# Side-chain replacements in a minibinder for 4a-hydroxytetrahydrobiopterin dehydratase

A phenylalanine on an accessible β-strand, with a helix alongside, marks the binding site on 4a-hydroxytetrahydrobiopterin dehydratase from Chromatiaceae. Every structure here is predicted, and every binding outcome is inferred from those models without measurement.

Target sequence: MNQGWNERQRPVRLERRLEFAEYEATRDFLDRAASLSERLAIYPDMSFGRTYVNITLHAEDDATEVGEALRQFAREIDALLKTEKTLDE

Starting binder, 90 residues: SMSPAETNARILRRLVRERGLSAIEVEQEGDVVELSYRGEVMRLRLSEESPELRFPNAGDGPKYSVVRDPDPEAQADRLLTAFLLYLRSQ

Computed backbone of the complex, before any changes:
């Protein structure tokens, strides 16, 4: 399991909460994540406020585990964070 | 006393004008606010007790939700942001 991502059941999914220093960083992340989604054709659910984003990556309805495509997407999201201004971990 | 929907709609109309986004239409009826652009629509009921204002259309693309903010300026700004992100996926 990637650090910071939580694997859940019922339904099978990955969840992550991200926090940012300011709204501009939150918005910039959302824009970059949207570009990633368009490129990889993986479309997360995203809930956001001023300085945070909650991300959910849903597996297929009949899946019994999180697949590699979603894990790769999660890793690419994490790569975006290394270039964002985020709160220290 | 203006309702949350009336307040958000008024602010949204101002924001679209200030940001050069006047092609986006903002409508309000009762407790519902609607943003539309070239047939794409986001419709939100603002009288709900839900902690999130959900994306109205479950079509292809990312699904965005905006967490409620007691500051109506911040809330309206984030609703516009969510709509613009939605438009990218269409």
């Amino acid at each position: 399991m990637n650090q910071g991502w939580n694997e859940r059941q019922r339904p099978v999914r990955l969840e992550r909460r991200l926090e940012f220093a300011e709204y501009e960083a939150t918005r910039d992340f959302l824009d970059r994540a949207a570009s990633l989604s368009e490129r990889l054709a993986i479309y997360p659910d995203m809930s956001f406020g001023r300085t945070y984003v909650n991300i959910t990556l849903h597996a297929e309805d009949d899946a019994t585990e999180v697949g590699e495509a979603l894990r790769q997407f999660a890793r690419e999201i994490d790569a975006l964070l290394k270039t964002e201004k985020t709160l220290d971990e | 006393s203006m309702s949350p929907a009336e307040t958000n709609a008024r602010i949204l109309r101002r924001l679209v004008r200030e940001r050069g986004l006047s092609a986006i239409e903002v409508e309000q009826e009762g407790d519902v606010v609607e943003l539309s652009y070239r047939g794409e629509v986001m419709r939100l009921r603002l009288s709900e007790e839900s902690p999130e204002l959900r994306f109205p259309n479950a079509g292809d693309g990312p699904k965005y939700s905006v967490v409620r903010d007691p500051d109506p300026e911040a809330q309206a700004d984030r609703l516009l942001t969510a709509f613009l992100l939605y438009l990218r996926s269409q």

Strand 5 of the binder pairs with the target strand that carries this phenylalanine, F48, while binder helix 2 lies along target residues from Y23 to E38. Each mutant is made from and compared with the baseline, the best design up to that point.

(1) D to N at position 77 alters a helix 2 aspartate that hydrogen-bonds to target Y23. With asparagine in place, the binder is predicted to underperform the baseline by a wide margin. The model cannot place it reliably on the target. Since the two side chains are similar in size, the lost negative charge is a likely cause.

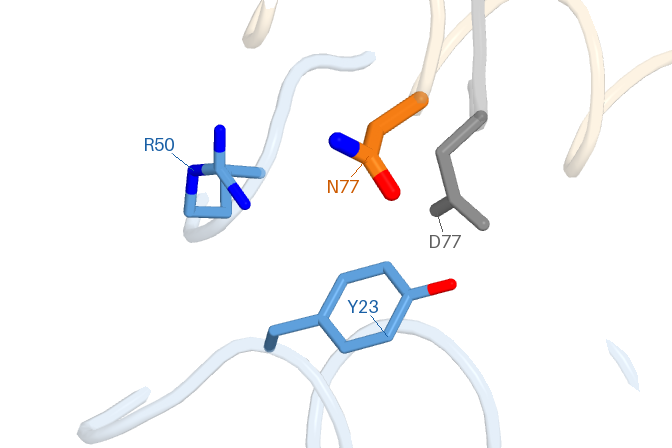
D to N at binder position 77 near target Y23 and R50, with the old side chain gray, the new one orange and target residues blue. The close-ups each come from a single predicted structure, whose polar contacts are dashed; only those that persist from model to model count as bonds in the text.

(2) R to M at position 88 replaces a helix 2 arginine that forms salt bridges with target D31 and E38 and hydrogen-bonds to S35 and the D31 backbone. The binder bearing methionine is expected to stick far worse than the baseline. No dependable binding mode emerges, plausibly because methionine cannot complement this acidic patch.

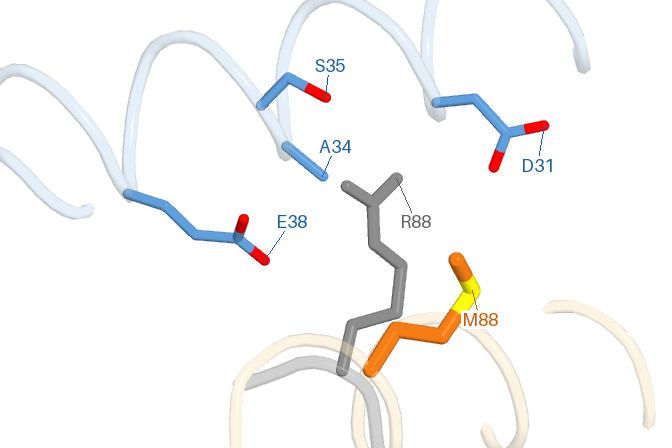
R to M at position 88, overlaid on the earlier design's pose, with target D31, A34, S35 and E38.

(3) V to E at position 67 changes a loop residue that rests against target F48 and Y52 and shares a backbone hydrogen bond with F48. The predicted effect is much stronger binding, and this mutant becomes the baseline. Glutamate keeps the backbone bond and lies against target G49 and Y52, while binder L85 gains contact with F48. Its charge may suit nearby target R50, although no salt bridge between them appears.

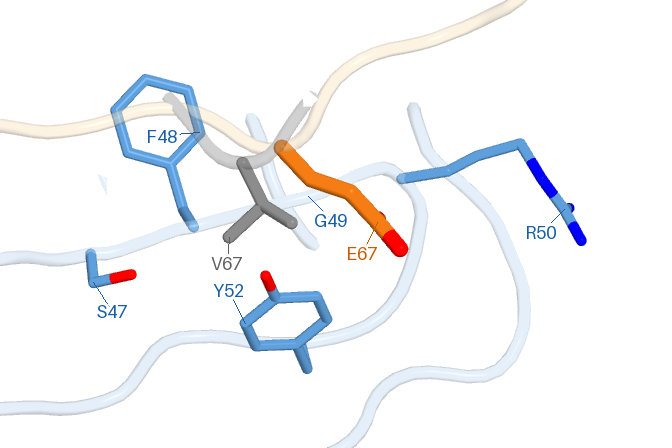
V to E at position 67, with target F48, G49, R50 and Y52.

(4) A to I at position 74 enlarges a helix 2 residue that has no consistent target contact. Computed affinity roughly matches that of the baseline, which is retained. Isoleucine reaches target Y23 and R50, and binder D69 forms a salt bridge with R50, but the added contacts bring no evident benefit.

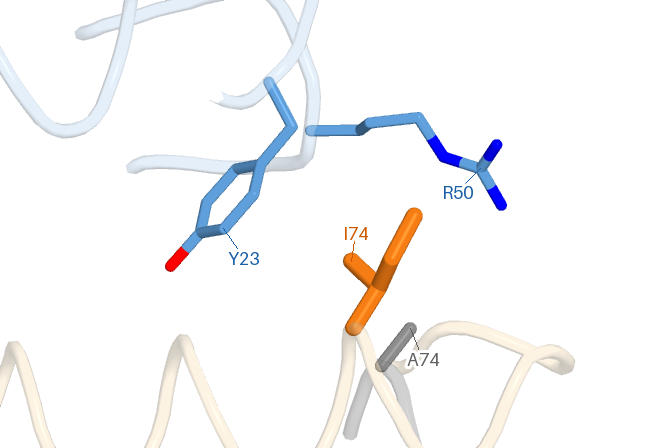
A to I at position 74, with target Y23 and R50.

(5) V to D at position 66 replaces a strand 5 valine packed against target F48. On assessment, the modelled binder falls far short of the baseline. Aspartate only grazes target F48 and G49, and binder S65 loses its hydrogen bond to target S47. Losing a snug nonpolar fit against the ring probably accounts for the decline.

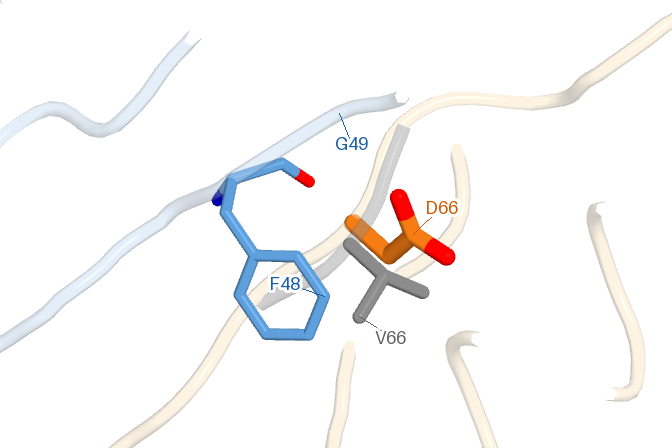
V to D at position 66, with target F48 and G49.

(6) R to A at position 54 trims a strand 4 residue that makes no lasting contact with the target. Swapping in alanine is expected to leave an about equally good binder, and the baseline stands. Alanine does not engage the target either, consistent with a position outside the interface.

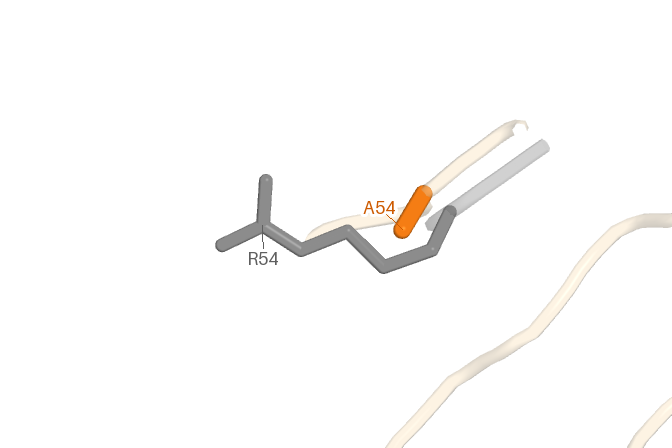
R to A at position 54, with no target residue close enough to draw.

(7) E to K at position 67 reverses the charge of the loop residue lying against target G49 and Y52. With lysine in place, the binder is predicted to perform far below the baseline. The backbone bond to target F48 and the Y52 contact persist, but the G49 contact goes. Repulsion from target R50 would fit glutamate's advantage over both valine and lysine.

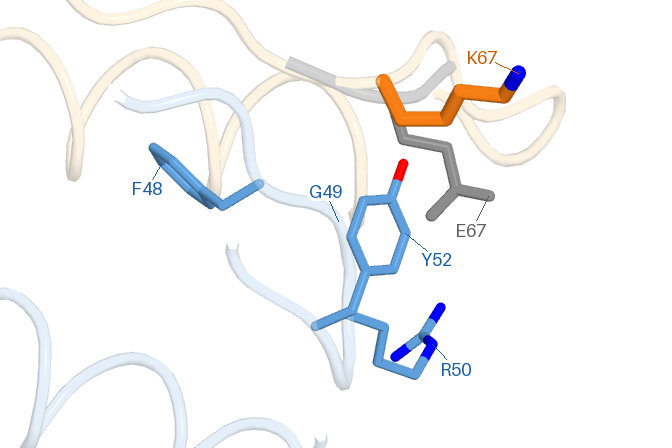
E to K at position 67, with target F48, G49, R50 and Y52.

(8) D to L at position 77 removes an aspartate that, in the current baseline, hydrogen-bonds to target Y23 and forms a salt bridge with R27. The binder bearing leucine is predicted to hold the target far less well than the baseline. Leucine still touches Y23 but makes neither polar interaction. Together with the asparagine mutant, this suggests that the carboxylate itself matters.

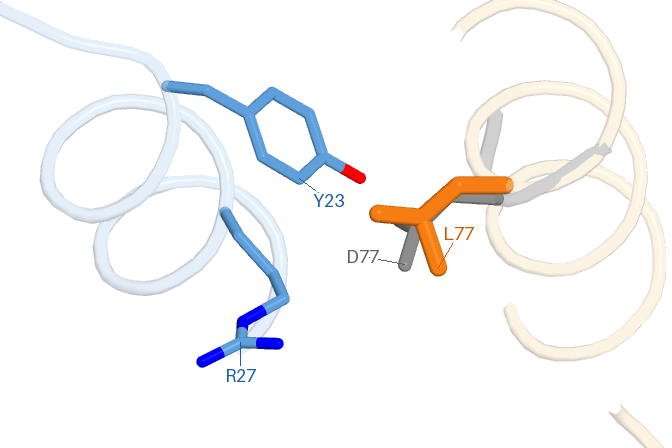
D to L at position 77, with target Y23 and R27.

(9) S to Y at position 65 alters a strand 5 serine that hydrogen-bonds to target S47 and pairs through its backbone with M46 and F48. The expected effect is much weaker binding. Backbone pairing survives, and tyrosine leans on S47 without the hydrogen bond. The ring may be too bulky for this spot.

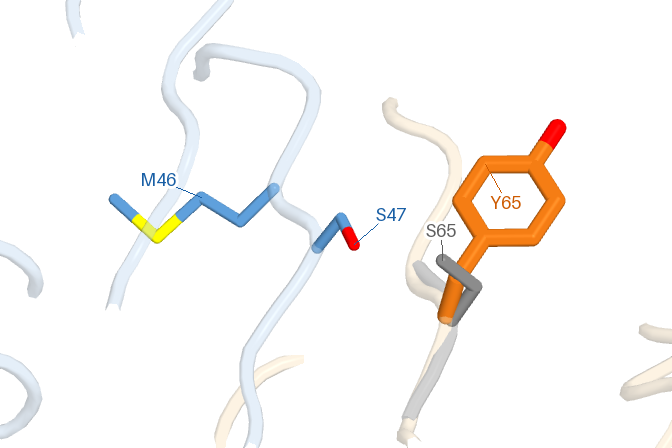
S to Y at position 65, with target M46 and S47.

(10) V to L at position 66 lengthens the strand 5 side chain that meets target F48. Computed affinity drops sharply relative to the baseline. Leucine makes only glancing contact with F48, and a salt bridge gained between binder D69 and target R50 does not compensate. Nonpolar character alone seems insufficient, and valine's compact, β-branched shape probably suits both the strand and the ring.

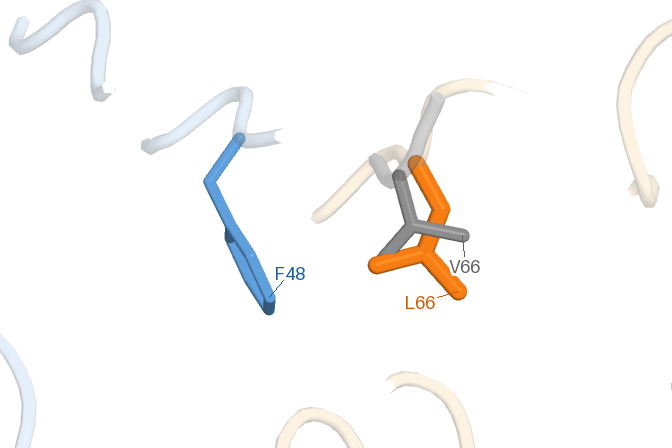
V to L at position 66, with target F48.

(11) S to D at position 89 changes a helix 2 serine that touches target Y43. In the prediction, this mutant greatly underperforms the baseline. Aspartate still touches Y43, but binder D77, L85 and R88 lose packing against target Y23, F48 and E38, respectively. The added charge may unsettle how the helix sits.

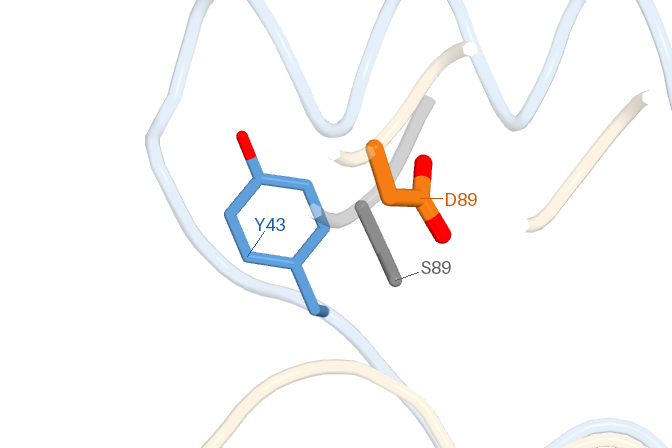
S to D at position 89, with target Y43.

(12) R to T at position 88 shortens the residue that bridges target D31 and E38 and also contacts A34 and S35. Swapping in threonine is predicted to leave a much weaker binder. Threonine only rests against E38, and binder T81 loses its hydrogen bond to target Y23. As with methionine, the result points to a need for positive charge on a long side chain.

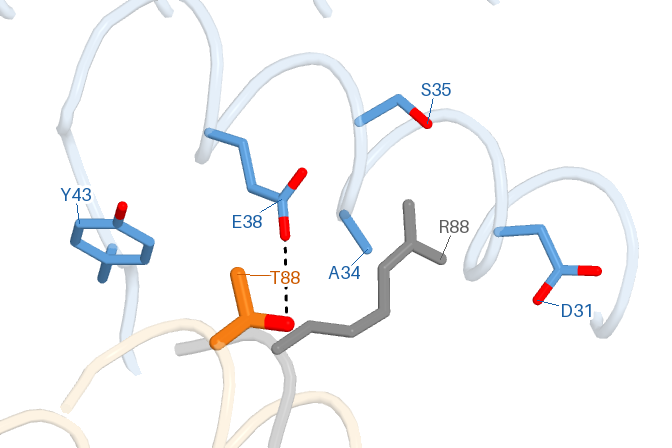
R to T at position 88, with target D31, A34, S35 and E38.

(13) L to D at position 85 replaces a helix 2 leucine nestled against target L30 and F48. With aspartate in place, predicted binding falls far below the baseline. The model finds no convincing arrangement of the complex, probably because burying a charge against these nonpolar residues is costly.

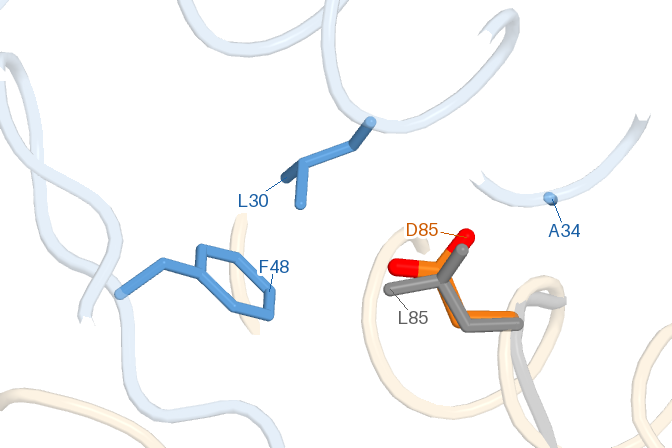
L to D at position 85, overlaid on the earlier design's pose, with target L30, A34 and F48.

(14) L to A at position 44 shrinks a binder strand 3 residue with no regular target contact. The binder bearing alanine is predicted to stick better than the baseline and takes its place, carrying E67 forward. Alanine also stays clear of the target, and binder R78 loses contact with target Y23. The contacts do not explain the gain.

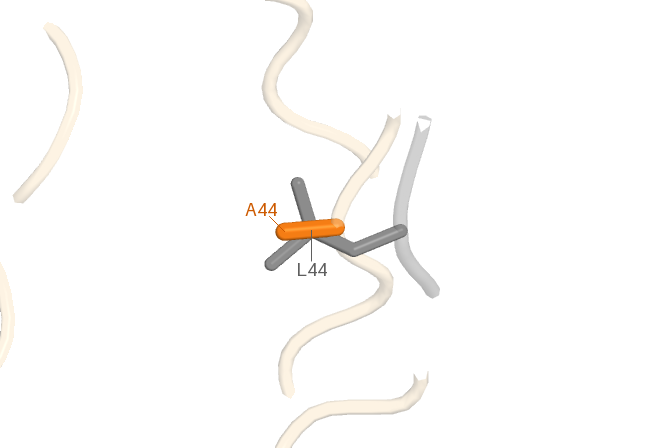
L to A at position 44, with no target residue near enough to show.

(15) S to G at position 65 removes the side chain that hydrogen-bonds to target S47. Predicted binding gets neither appreciably stronger nor weaker, so serine stays. Glycine loses that bond but preserves backbone pairing with target M46 and F48. The side-chain bond thus appears dispensable, which supports bulk as the problem with tyrosine.

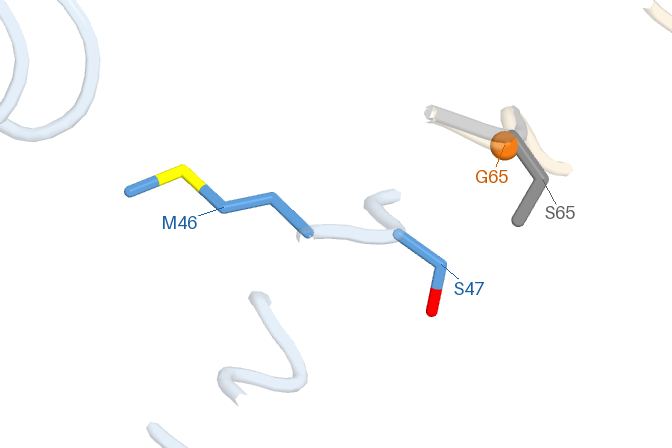
S to G at position 65, with target M46 and S47.

(16) L to Q at position 85 puts a neutral, polar side chain where leucine meets target L30 and F48. Modelled affinity decreases greatly relative to the baseline. Glutamine hydrogen-bonds to the L30 backbone but gives up the packing. Taken with aspartate, this suggests that the patch disfavors polar groups even when they are uncharged.

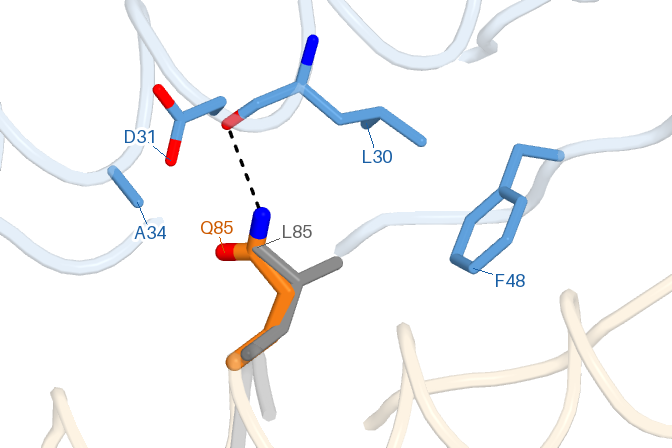
L to Q at position 85, with target L30, D31, A34 and F48.

(17) R to M at position 78 replaces a helix 2 arginine that lies against target F48, G49 and R50, close to the positive charge of R50. On assessment, the mutant is predicted to outperform the baseline and is adopted. Methionine contacts target Y23, F48 and G49, and binder D77 gains a backbone hydrogen bond to Y23. It likely relieves charge repulsion while offering the aromatic rings a flexible, nonpolar partner.

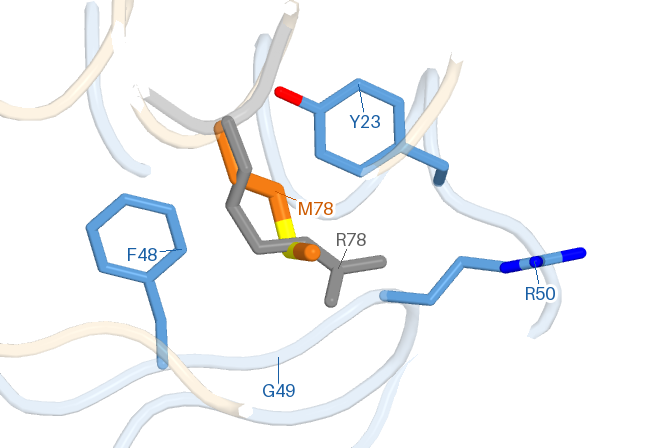
R to M at position 78, with target Y23, F48, G49 and R50.

The best design overall combines V to E at position 67, L to A at position 44 and R to M at position 78. Its interface is confidently modelled, and its predicted binding is far better than that of the starting binder.

Final binder: SMSPAETNARILRRLVRERGLSAIEVEQEGDVVELSYRGEVMRARLSEESPELRFPNAGDGPKYSVERDPDPEAQADMLLTAFLLYLRSQ

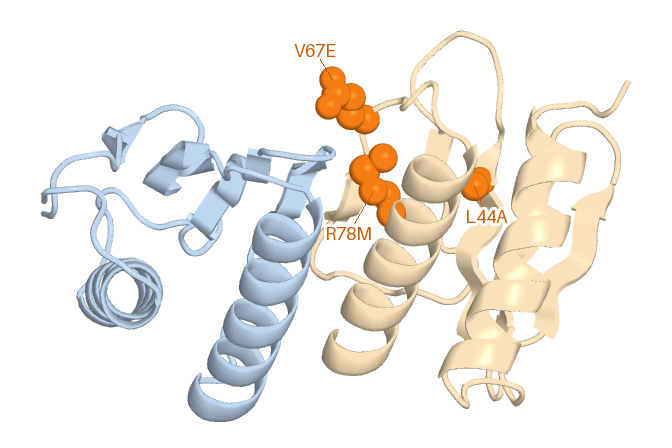
The final complex, with the target pale blue, the binder pale orange and side chains that differ from the start as orange spheres.

The predictions favor a binder that pairs its backbone at positions 63, 65 and 67 with target M46 and F48, and covers the nonpolar surface around F48 and L30 with valine at 66, methionine at 78 and leucine at 85. Around this core they favor complementary charges: aspartate at 77 for target Y23 and R27, arginine at 88 for target D31 and E38, and glutamate at 67 near target R50. Binder position 65 does best with a small side chain, and alanine is preferred to leucine at 44 for reasons that remain unclear.

The models disfavor positive charge near target R50, polar residues at binder position 85, aspartate or leucine at 66, a bulky ring at 65, aspartate at 89, and loss of charge at 77 or 88. Extra contact alone, as at position 74, need not improve predicted binding.